# Designing a minibinder for a Novosphingobium thioesterase superfamily protein

The target was a thioesterase superfamily protein from Novosphingobium.

Target sequence: MTFRTTGQIRSAHIDDTGIVFYPRYFEMLNAAVEDWFARGLGASFNSMHLDRGIGVPTVQLSAELEAPSTLGEELTILLTPGRIGRSSCCYDAVFTARGLVRLRATGTLVCMNLETRKSEPWPEDIRERMTQYLVPIV

Starting binder: SREYEYDVYTRRSGDDEYDLAVFYDDDGIPFAVLVLHPKTNRITKVLPTPSELGNVDLDGVVRRVEAQ

This is the structural model for those sequences.
Amino acid sequence: MTFRTTGQIRSAHIDDTGIVFYPRYFEMLNAAVEDWFARGLGASFNSMHLDRGIGVPTVQLSAELEAPSTLGEELTILLTPGRIGRSSCCYDAVFTARGLVRLRATGTLVCMNLETRKSEPWPEDIRERMTQYLVPIV
Amino acid sequence: SREYEYDVYTRRSGDDEYDLAVFYDDDGIPFAVLVLHPKTNRITKVLPTPSELGNVDLDGVVRRVEAQ
Repeated sequence: MTFRTTGQIRSAHIDDTGIVFYPRYFEMLNAAVEDWFARGLGASFNSMHLDRGIGVPTVQLSAELEAPSTLGEELTILLTPGRIGRSSCCYDAVFTARGLVRLRATGTLVCMNLETRKSEPWPEDIRERMTQYLVPIV
Repeated sequence: SREYEYDVYTRRSGDDEYDLAVFYDDDGIPFAVLVLHPKTNRITKVLPTPSELGNVDLDGVVRRVEAQ
């Protein structure tokens, strides 16, 4: 149901007060989605680009900063895939450290043909693996 | 895992001041704008329009966020 990965806070992305500057979360979130595809779906972004000619851009993103994150913390990132469309996938993300939520996000991924720059259906093997995240374990 | 090139701006709309981060691809073309809303700490992503690929209209981005 949920894919877990981590994000490291680097000094280059800390503001003057020692708090993570908000664009850094976008970079970590994109990395977490890549990790999900590589480790969760068995289909790295590199293999999708080179072997299948497919990109997976985020076309919609909304997030809420709930608490600051600081240098030296490691963020746990939980991705919960939701609705899987023909050419899209929605997800929720939660960033936590020390038991406290730092950011909640929702986003939408699209399967994009890199040559035409248009959306296309998910490959069936990827769609099948994505769907496994939606099936309850009884 | 990738670090992106981005620049940061502010724009005022009425009493609100928005922070904007404009992200660039390897060719220097803007591909995303992250907008931090001043009162809610909400972050939204806005895609540049085709006419903005040479120069992002930051006031236009704020107007689109406010219309949502």

Every structure and binding outcome described here is a computed prediction, and however plausible, none was measured.

## The binder's sheet and N-terminal loop

The first variant changed binder leucine 20 to lysine, leucine 34 to alanine and asparagine 41 to glutamine, on strands 2, 3 and 4. Leu20 had grazed target Tyr22, Leu34 had contacted target Tyr22 and Phe26, and Asn41 had paired backbones with target Leu65. The variant ranked far worse than the start. No reliable complex emerged, so the cause was unclear, though shrinking Leu34 may have left a cavity.

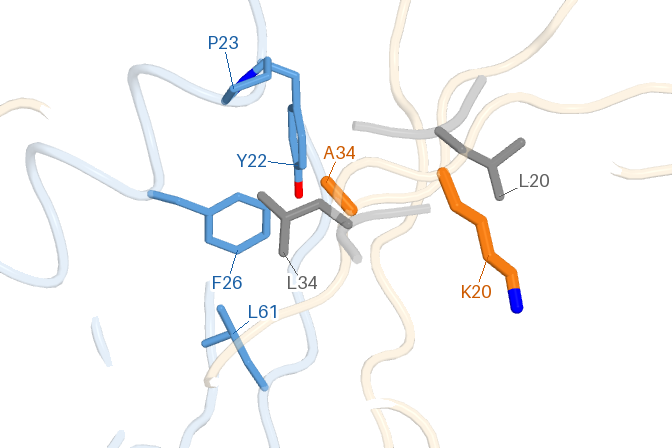
Leucine 34 to alanine and leucine 20 to lysine near target Tyr22 and Phe26, with old side chains gray, new ones orange and target residues blue. Dashes in these pictures mark polar contacts in a single prediction; some don't hold up in repeat predictions, and the text doesn't count them.

Next came glutamate 3 to histidine in the N-terminal loop and alanine 32 to methionine on strand 3. Glu3 had brushed target His13 and Glu27, and Ala32 had just reached target Phe26. This was a poorer predicted binder than the start. His3 hydrogen-bonded to target Arg24 and Met32 lay against Phe26, but binder Phe31 and Lys45 lost that ring, suggesting that methionine crowded them out.

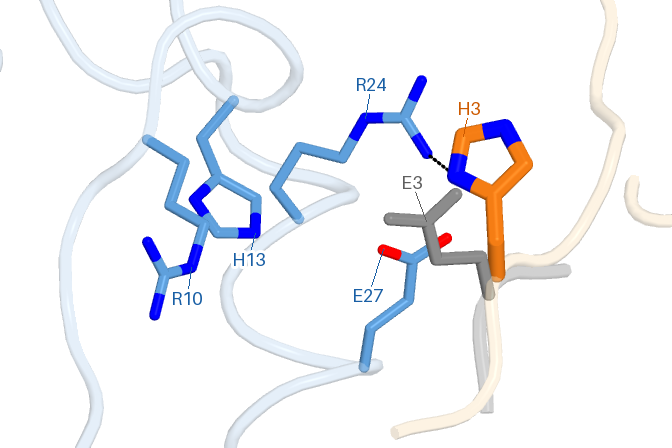
Glutamate 3 to histidine beside target His13, Arg24 and Glu27.

Phenylalanine 23 to isoleucine, on strand 2, was paired with arginine 42 to histidine, on strand 4. Phe23 had rested on target Pro23 and Phe26, while Arg42 had hydrogen-bonded to target Ser62. The ranking was essentially unchanged, and the start remained the current lead. Ile23 made no lasting contact, but His42 bonded to the backbone of target Ala63 and binder Leu34 reached Pro23, perhaps compensating.

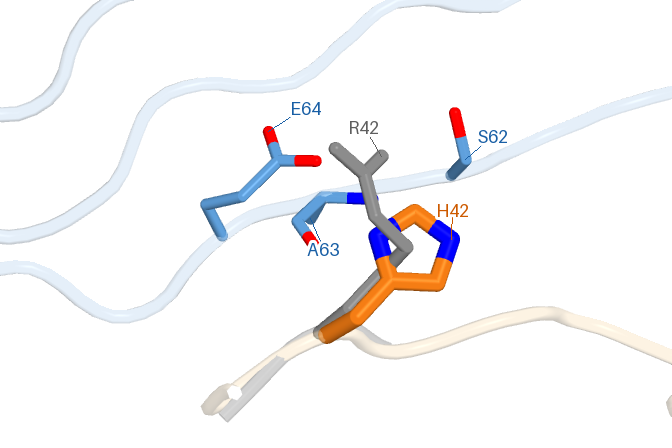
Arginine 42 to histidine alongside target Ser62, Ala63 and Glu64.

Another variant combined arginine 2 to glutamate with alanine 32 to serine. The old residues had only skimmed target Glu27 and Phe26, respectively. It ranked better and became the current lead. Glu2 met target Ala31, binder Glu3 hydrogen-bonded to target His13, and Ser32 settled against Phe26, which binder Lys45 released. An acidic loop may suit nearby target Arg24, and serine, unlike methionine, left binder Phe31 in contact. Neither edit was tested alone.

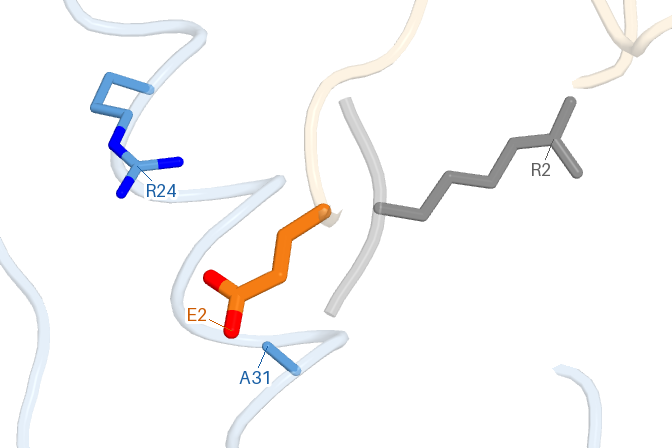
Arginine 2 to glutamate near target Arg24 and Ala31.

On that background came tyrosine 4 to phenylalanine, alanine 21 to isoleucine and leucine 47 to phenylalanine. Tyr4 had lain along the target helix at Phe26, Glu27 and Asn30. Ala21, on strand 2, had contacted target Tyr22 and Pro23, and loop residue Leu47 had grazed target Thr58 and Val59. The combination ranked worse. Ile21 gained target Phe21 and Phe47 leaned on Val59, but the hydrogen bonds from position 4 to Asn30 and from position 21 to Tyr22 disappeared, as did binder Phe31's packing. The added bulk apparently could not repay those losses.

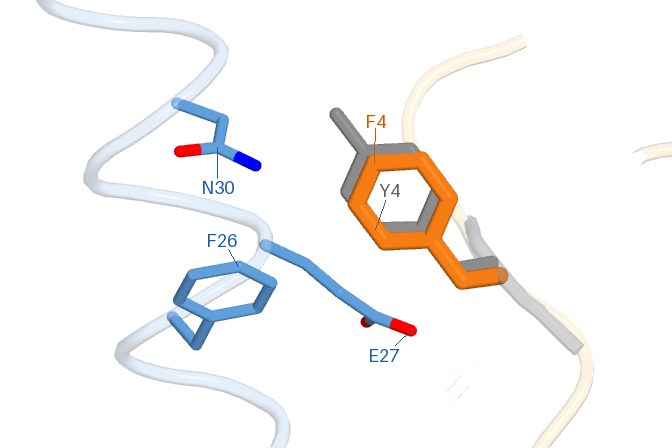
Tyrosine 4 to phenylalanine against target Phe26, Glu27 and Asn30.

## The paired strands and the surroundings of target Tyr22

Glutamate 3 to histidine returned, now with arginine 42 to asparagine and isoleucine 43 to leucine. Glu3 had contacted target His13 and Glu27, and Arg42 had touched target Glu64. Ile43, on strand 4, had nestled against target Tyr22 and Leu65 while pairing backbones with Ala63. The result was a far poorer predicted binder, with no dependable placement. Beta-branched isoleucine favors strands, so leucine might have loosened the pairing, though the other edits could also have contributed.

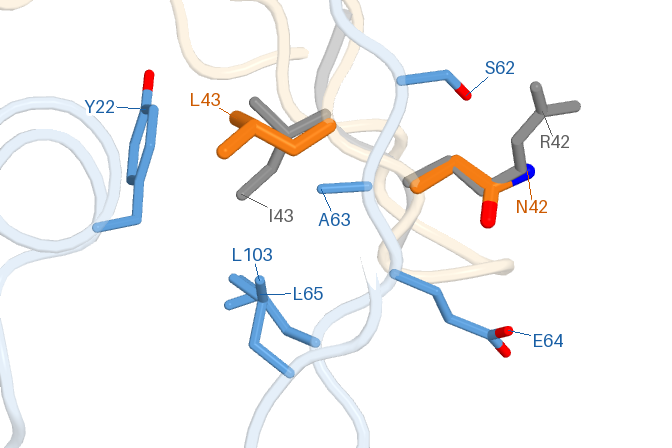
Isoleucine 43 to leucine and arginine 42 to asparagine near target Tyr22, Ala63, Glu64 and Leu65.

The next edits were leucine 20 to methionine, leucine 36 to phenylalanine and lysine 45 to alanine. Leu36, on strand 3, had pressed on target Tyr22, which Leu20 only brushed. Lys45, on strand 4, had hydrogen-bonded to the target backbone at Thr58 and Leu61. This variant ranked better, and all three edits were carried forward. Met20's backbone bonded to Tyr22 as binder Leu34's let go, Phe36 bridged Tyr22 and target Leu65, and Ala45 kept the Leu61 pairing. The larger ring plausibly filled a hydrophobic gap, but its contribution was not isolated.

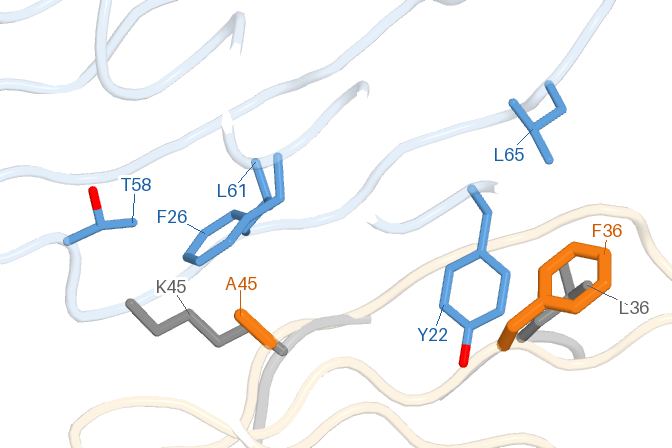
Lysine 45 to alanine and leucine 36 to phenylalanine with target Tyr22, Thr58, Leu61 and Leu65.

Glutamate 2 to histidine was then tried with phenylalanine 31 to leucine and isoleucine 43 to tyrosine. In the current lead, Glu2 formed a salt bridge with target Arg24, Phe31 on strand 3 touched target Phe26, and Ile43 sat against target Tyr22 and Leu65. The variant ranked far worse and could not be placed reliably. Tyrosine may have been too large for that space, and the charge pairing with Arg24 was presumably lost too.

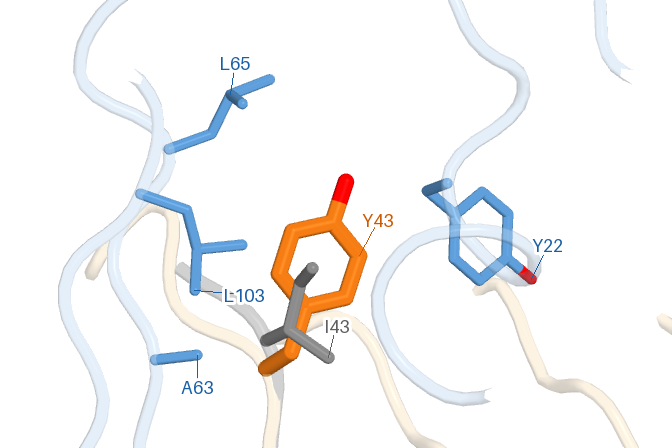
Isoleucine 43 to tyrosine among target Tyr22, Ala63, Leu65 and Leu103.

Another variant changed glutamate 2 to arginine, tyrosine 6 to phenylalanine and phenylalanine 23 to valine. Glu2 had engaged target Arg24 and Ala31, Tyr6 on strand 1 had covered target Pro23, and Phe23 had spanned target Pro23 and Phe26. It came out a poorer predicted binder. Phe6 added contact with Arg24, but Arg2 merely grazed target Glu27 and Val23 kept only Phe26. The lost salt bridge and thinner packing around target Tyr22 may have outweighed gains along binder strand 4.

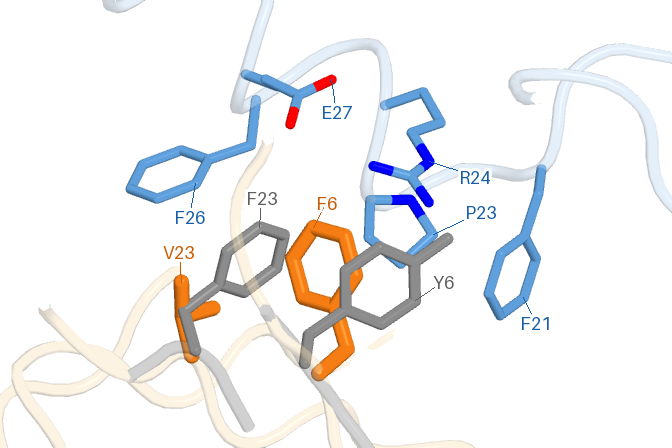
Tyrosine 6 to phenylalanine and phenylalanine 23 to valine around target Pro23, Arg24 and Phe26.

Aspartate 19 to serine was tested alone, at a strand 2 position that had rested against target Tyr22. It ranked better and became the current lead. Ser19 kept that contact and hydrogen-bonded to Tyr22 through both backbone and side chain. A small neutral hydroxyl probably suited the enclosed tyrosine better than a carboxylate, which is costly to strip of water.

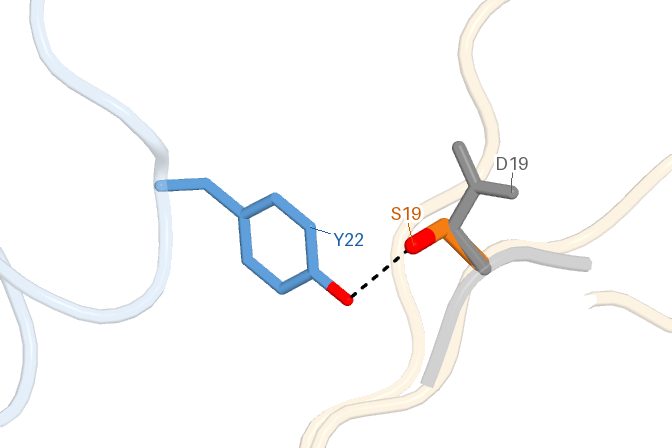
Aspartate 19 to serine beside target Tyr22.

Alanine 21 to aspartate followed, together with leucine 34 to alanine. Both old residues had bordered target Tyr22, with Ala21 also touching target Pro23 and Leu34 target Phe26. The pair ranked far worse. Without a trustworthy complex the reason remained a guess, but adding charge while removing hydrophobic bulk would suit this largely nonpolar patch poorly.

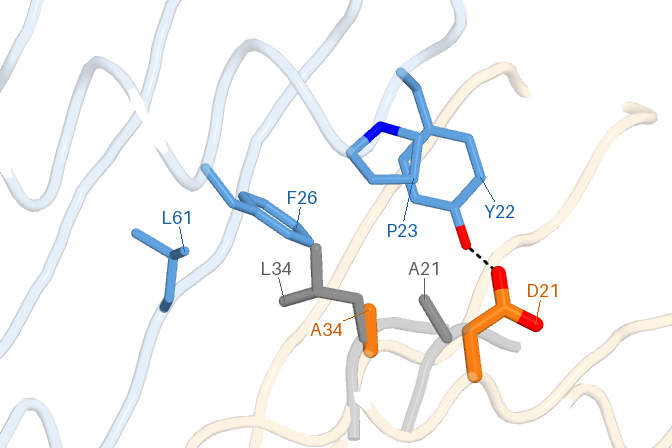
Leucine 34 to alanine and alanine 21 to aspartate near target Tyr22, Pro23 and Phe26.

## The flanks at target Asn30 and Leu65

Tyrosine 4 to asparagine was another single edit. Tyr4 had lain against target Glu27 and Asn30, hydrogen-bonding to both. The variant was a poorer predicted binder than the current lead. Asn4 retained only the backbone bond to Glu27. Since phenylalanine had also lost Asn30, this position seemed to benefit from both the ring's reach and its hydroxyl.

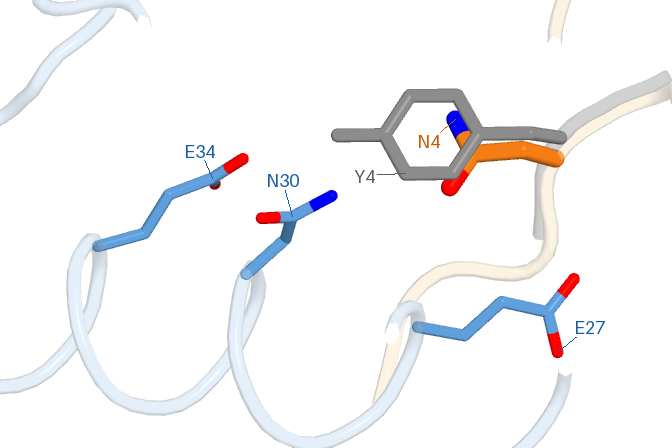
Tyrosine 4 to asparagine near target Glu27, Asn30 and Glu34.

On strand 4, asparagine 41 to alanine was combined with isoleucine 43 to lysine. These residues had paired with the target backbone at Leu65 and Ala63, and Ile43 had also packed against target Tyr22 and Leu65. The variant ranked far worse, yielding no credible binding mode. Burying lysine's charge was a plausible cause, although the Asn41 edit could not be excluded.

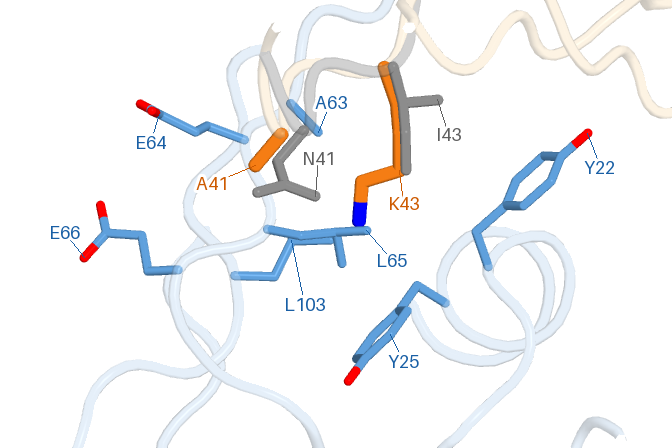
Isoleucine 43 to lysine and asparagine 41 to alanine, overlaid on the earlier design's pose, near target Tyr22, Ala63 and Leu65.

## Around target Pro23 and Val59

Tyrosine 6 to phenylalanine reappeared with phenylalanine 23 to glutamine and phenylalanine 36 to methionine. Tyr6 and Phe23 had shared target Pro23, Phe23 had also met target Phe26, and Phe36 had bridged target Tyr22 and Leu65. A far poorer predicted binder resulted. Phe6 spread onto target Arg24 and Glu27, but Gln23 held no stable contact and Met36 lost Leu65. Binder Met20 and Ala21 also lost interactions with Tyr22, suggesting a disturbed central patch.

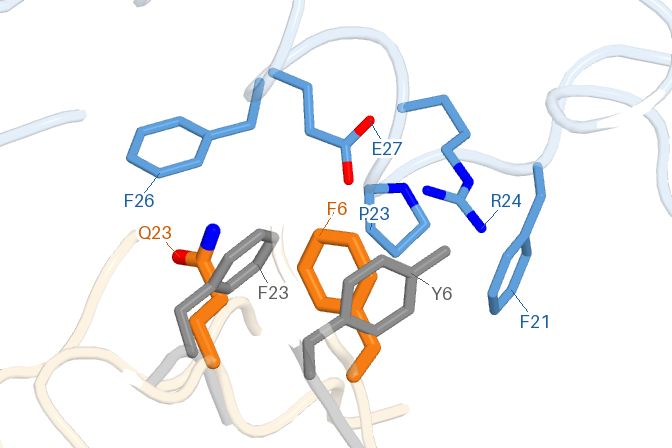
Tyrosine 6 to phenylalanine and phenylalanine 23 to glutamine around target Pro23, Arg24, Phe26 and Glu27.

The next variant carried tyrosine 6 to glutamate, phenylalanine 36 to valine and leucine 47 to methionine. Tyr6 had touched target Pro23, Phe36 target Tyr22 and Leu65, and Leu47 target Val59. It ranked far worse. Glu6 gained a salt bridge with target Arg24 and Met47 kept Val59, but Val36 fell short of Leu65 and binder Ser19 lost its backbone bond to Tyr22. The new charge pair apparently could not replace aromatic packing.

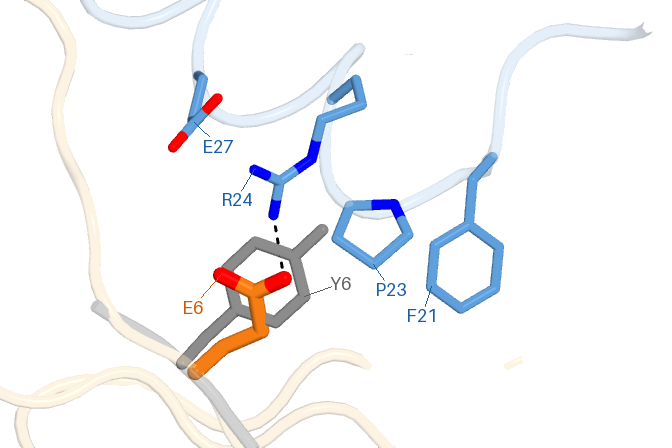
Tyrosine 6 to glutamate beside target Pro23 and Arg24.

Phenylalanine 36 to tyrosine was paired with leucine 47 to phenylalanine. Phe36 had spanned target Tyr22 and Leu65, while Leu47 had leaned on target Val59. This ranked worse than the current lead. Tyr36 kept both partners and Phe47 extended across target Thr58, Val59 and Gln60, so the contacts did not explain the decline.

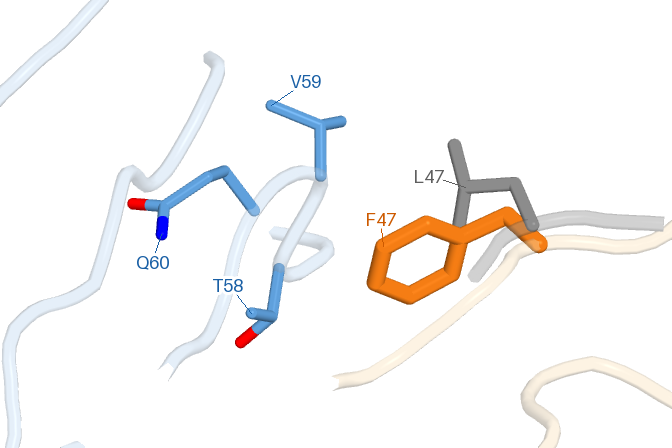
Leucine 47 to phenylalanine along target Thr58, Val59 and Gln60.

Tyrosine 4 to lysine came with tyrosine 6 to leucine and phenylalanine 23 to leucine. Between them, the three rings had covered target Pro23, Phe26, Glu27 and Asn30. The variant was a far poorer predicted binder. Lys4 only skimmed target Arg24 and Glu27, Leu6 kept Pro23, and Leu23 held just Phe26. Reduced coverage of the helix was the likely cost.

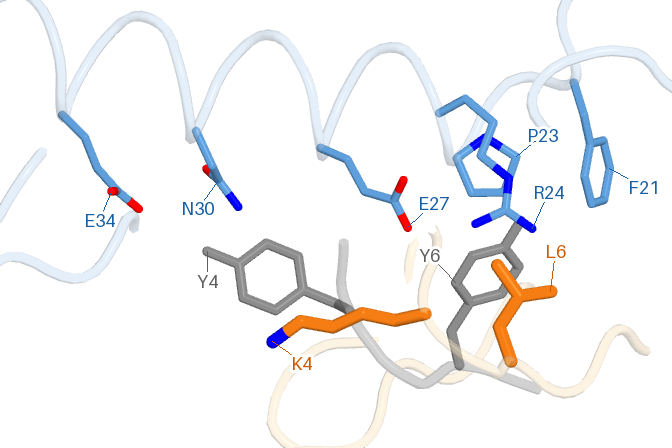
Tyrosine 4 to lysine and tyrosine 6 to leucine near target Pro23, Arg24, Glu27 and Asn30.

Phenylalanine 23 to tyrosine, made alone, added a hydroxyl to the ring lying on target Pro23 and Phe26. It ranked far worse. Tyr23 hydrogen-bonded to target Glu27 and the Pro23 backbone, but binder Glu3 lost target His13 and Glu27, and binder Tyr4 lost its backbone bond to Glu27. Because the earlier isoleucine variant had held level without contacts here, the harm probably came from the hydroxyl displacing the N-terminal loop.

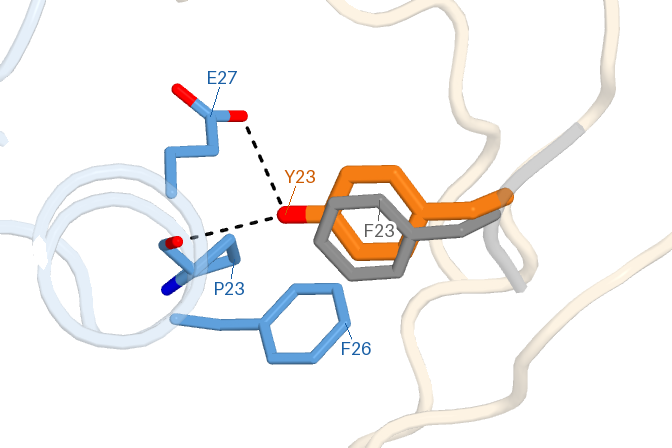
Phenylalanine 23 to tyrosine against target Pro23, Phe26 and Glu27.

## The whole interface

The best design overall was the Ser19 variant, which also carried Glu2, Met20, Ser32, Phe36 and Ala45. It ranked far better than the start, and its interface was predicted with confidence.

Final binder: SEEYEYDVYTRRSGDDEYSMAVFYDDDGIPFSVLVFHPKTNRITAVLPTPSELGNVDLDGVVRRVEAQ

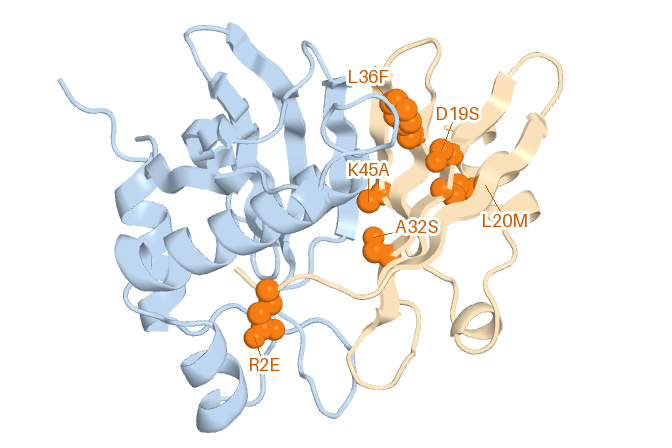
The final complex, with the target pale blue, the binder pale orange and side chains that differ from the start as orange spheres.

The predictions favored a snug, uncharged enclosure for target Tyr22: hydrogen bonds from binder Ser19 and the backbones of Met20 and Ala21, with hydrophobic bulk from Leu34, Phe36 and Ile43. They also favored pairing binder positions 41, 43 and 45 with the backbone of target Leu65, Ala63 and Leu61, where alanine sufficed at 45.

Over target Phe21, Pro23 and Phe26, the preferred binder surface was largely nonpolar, comprising Tyr6, Val8, Phe23 and Phe31, with a small residue at 32. The binder's loop did best with glutamates at 2 and 3 and a tyrosine at 4 reaching target Asn30.

The clearest things to avoid were tyrosine at binder position 23 and asparagine at 4, each tested alone. Combined edits also argued, less directly, against replacing Ile43, shrinking Leu34 or Phe36, and putting charge at 20 or 21. Extra hydrogen bonds or salt bridges did not improve predicted binding when they came at the expense of the loop's hold on the target helix or the enclosure of target Tyr22.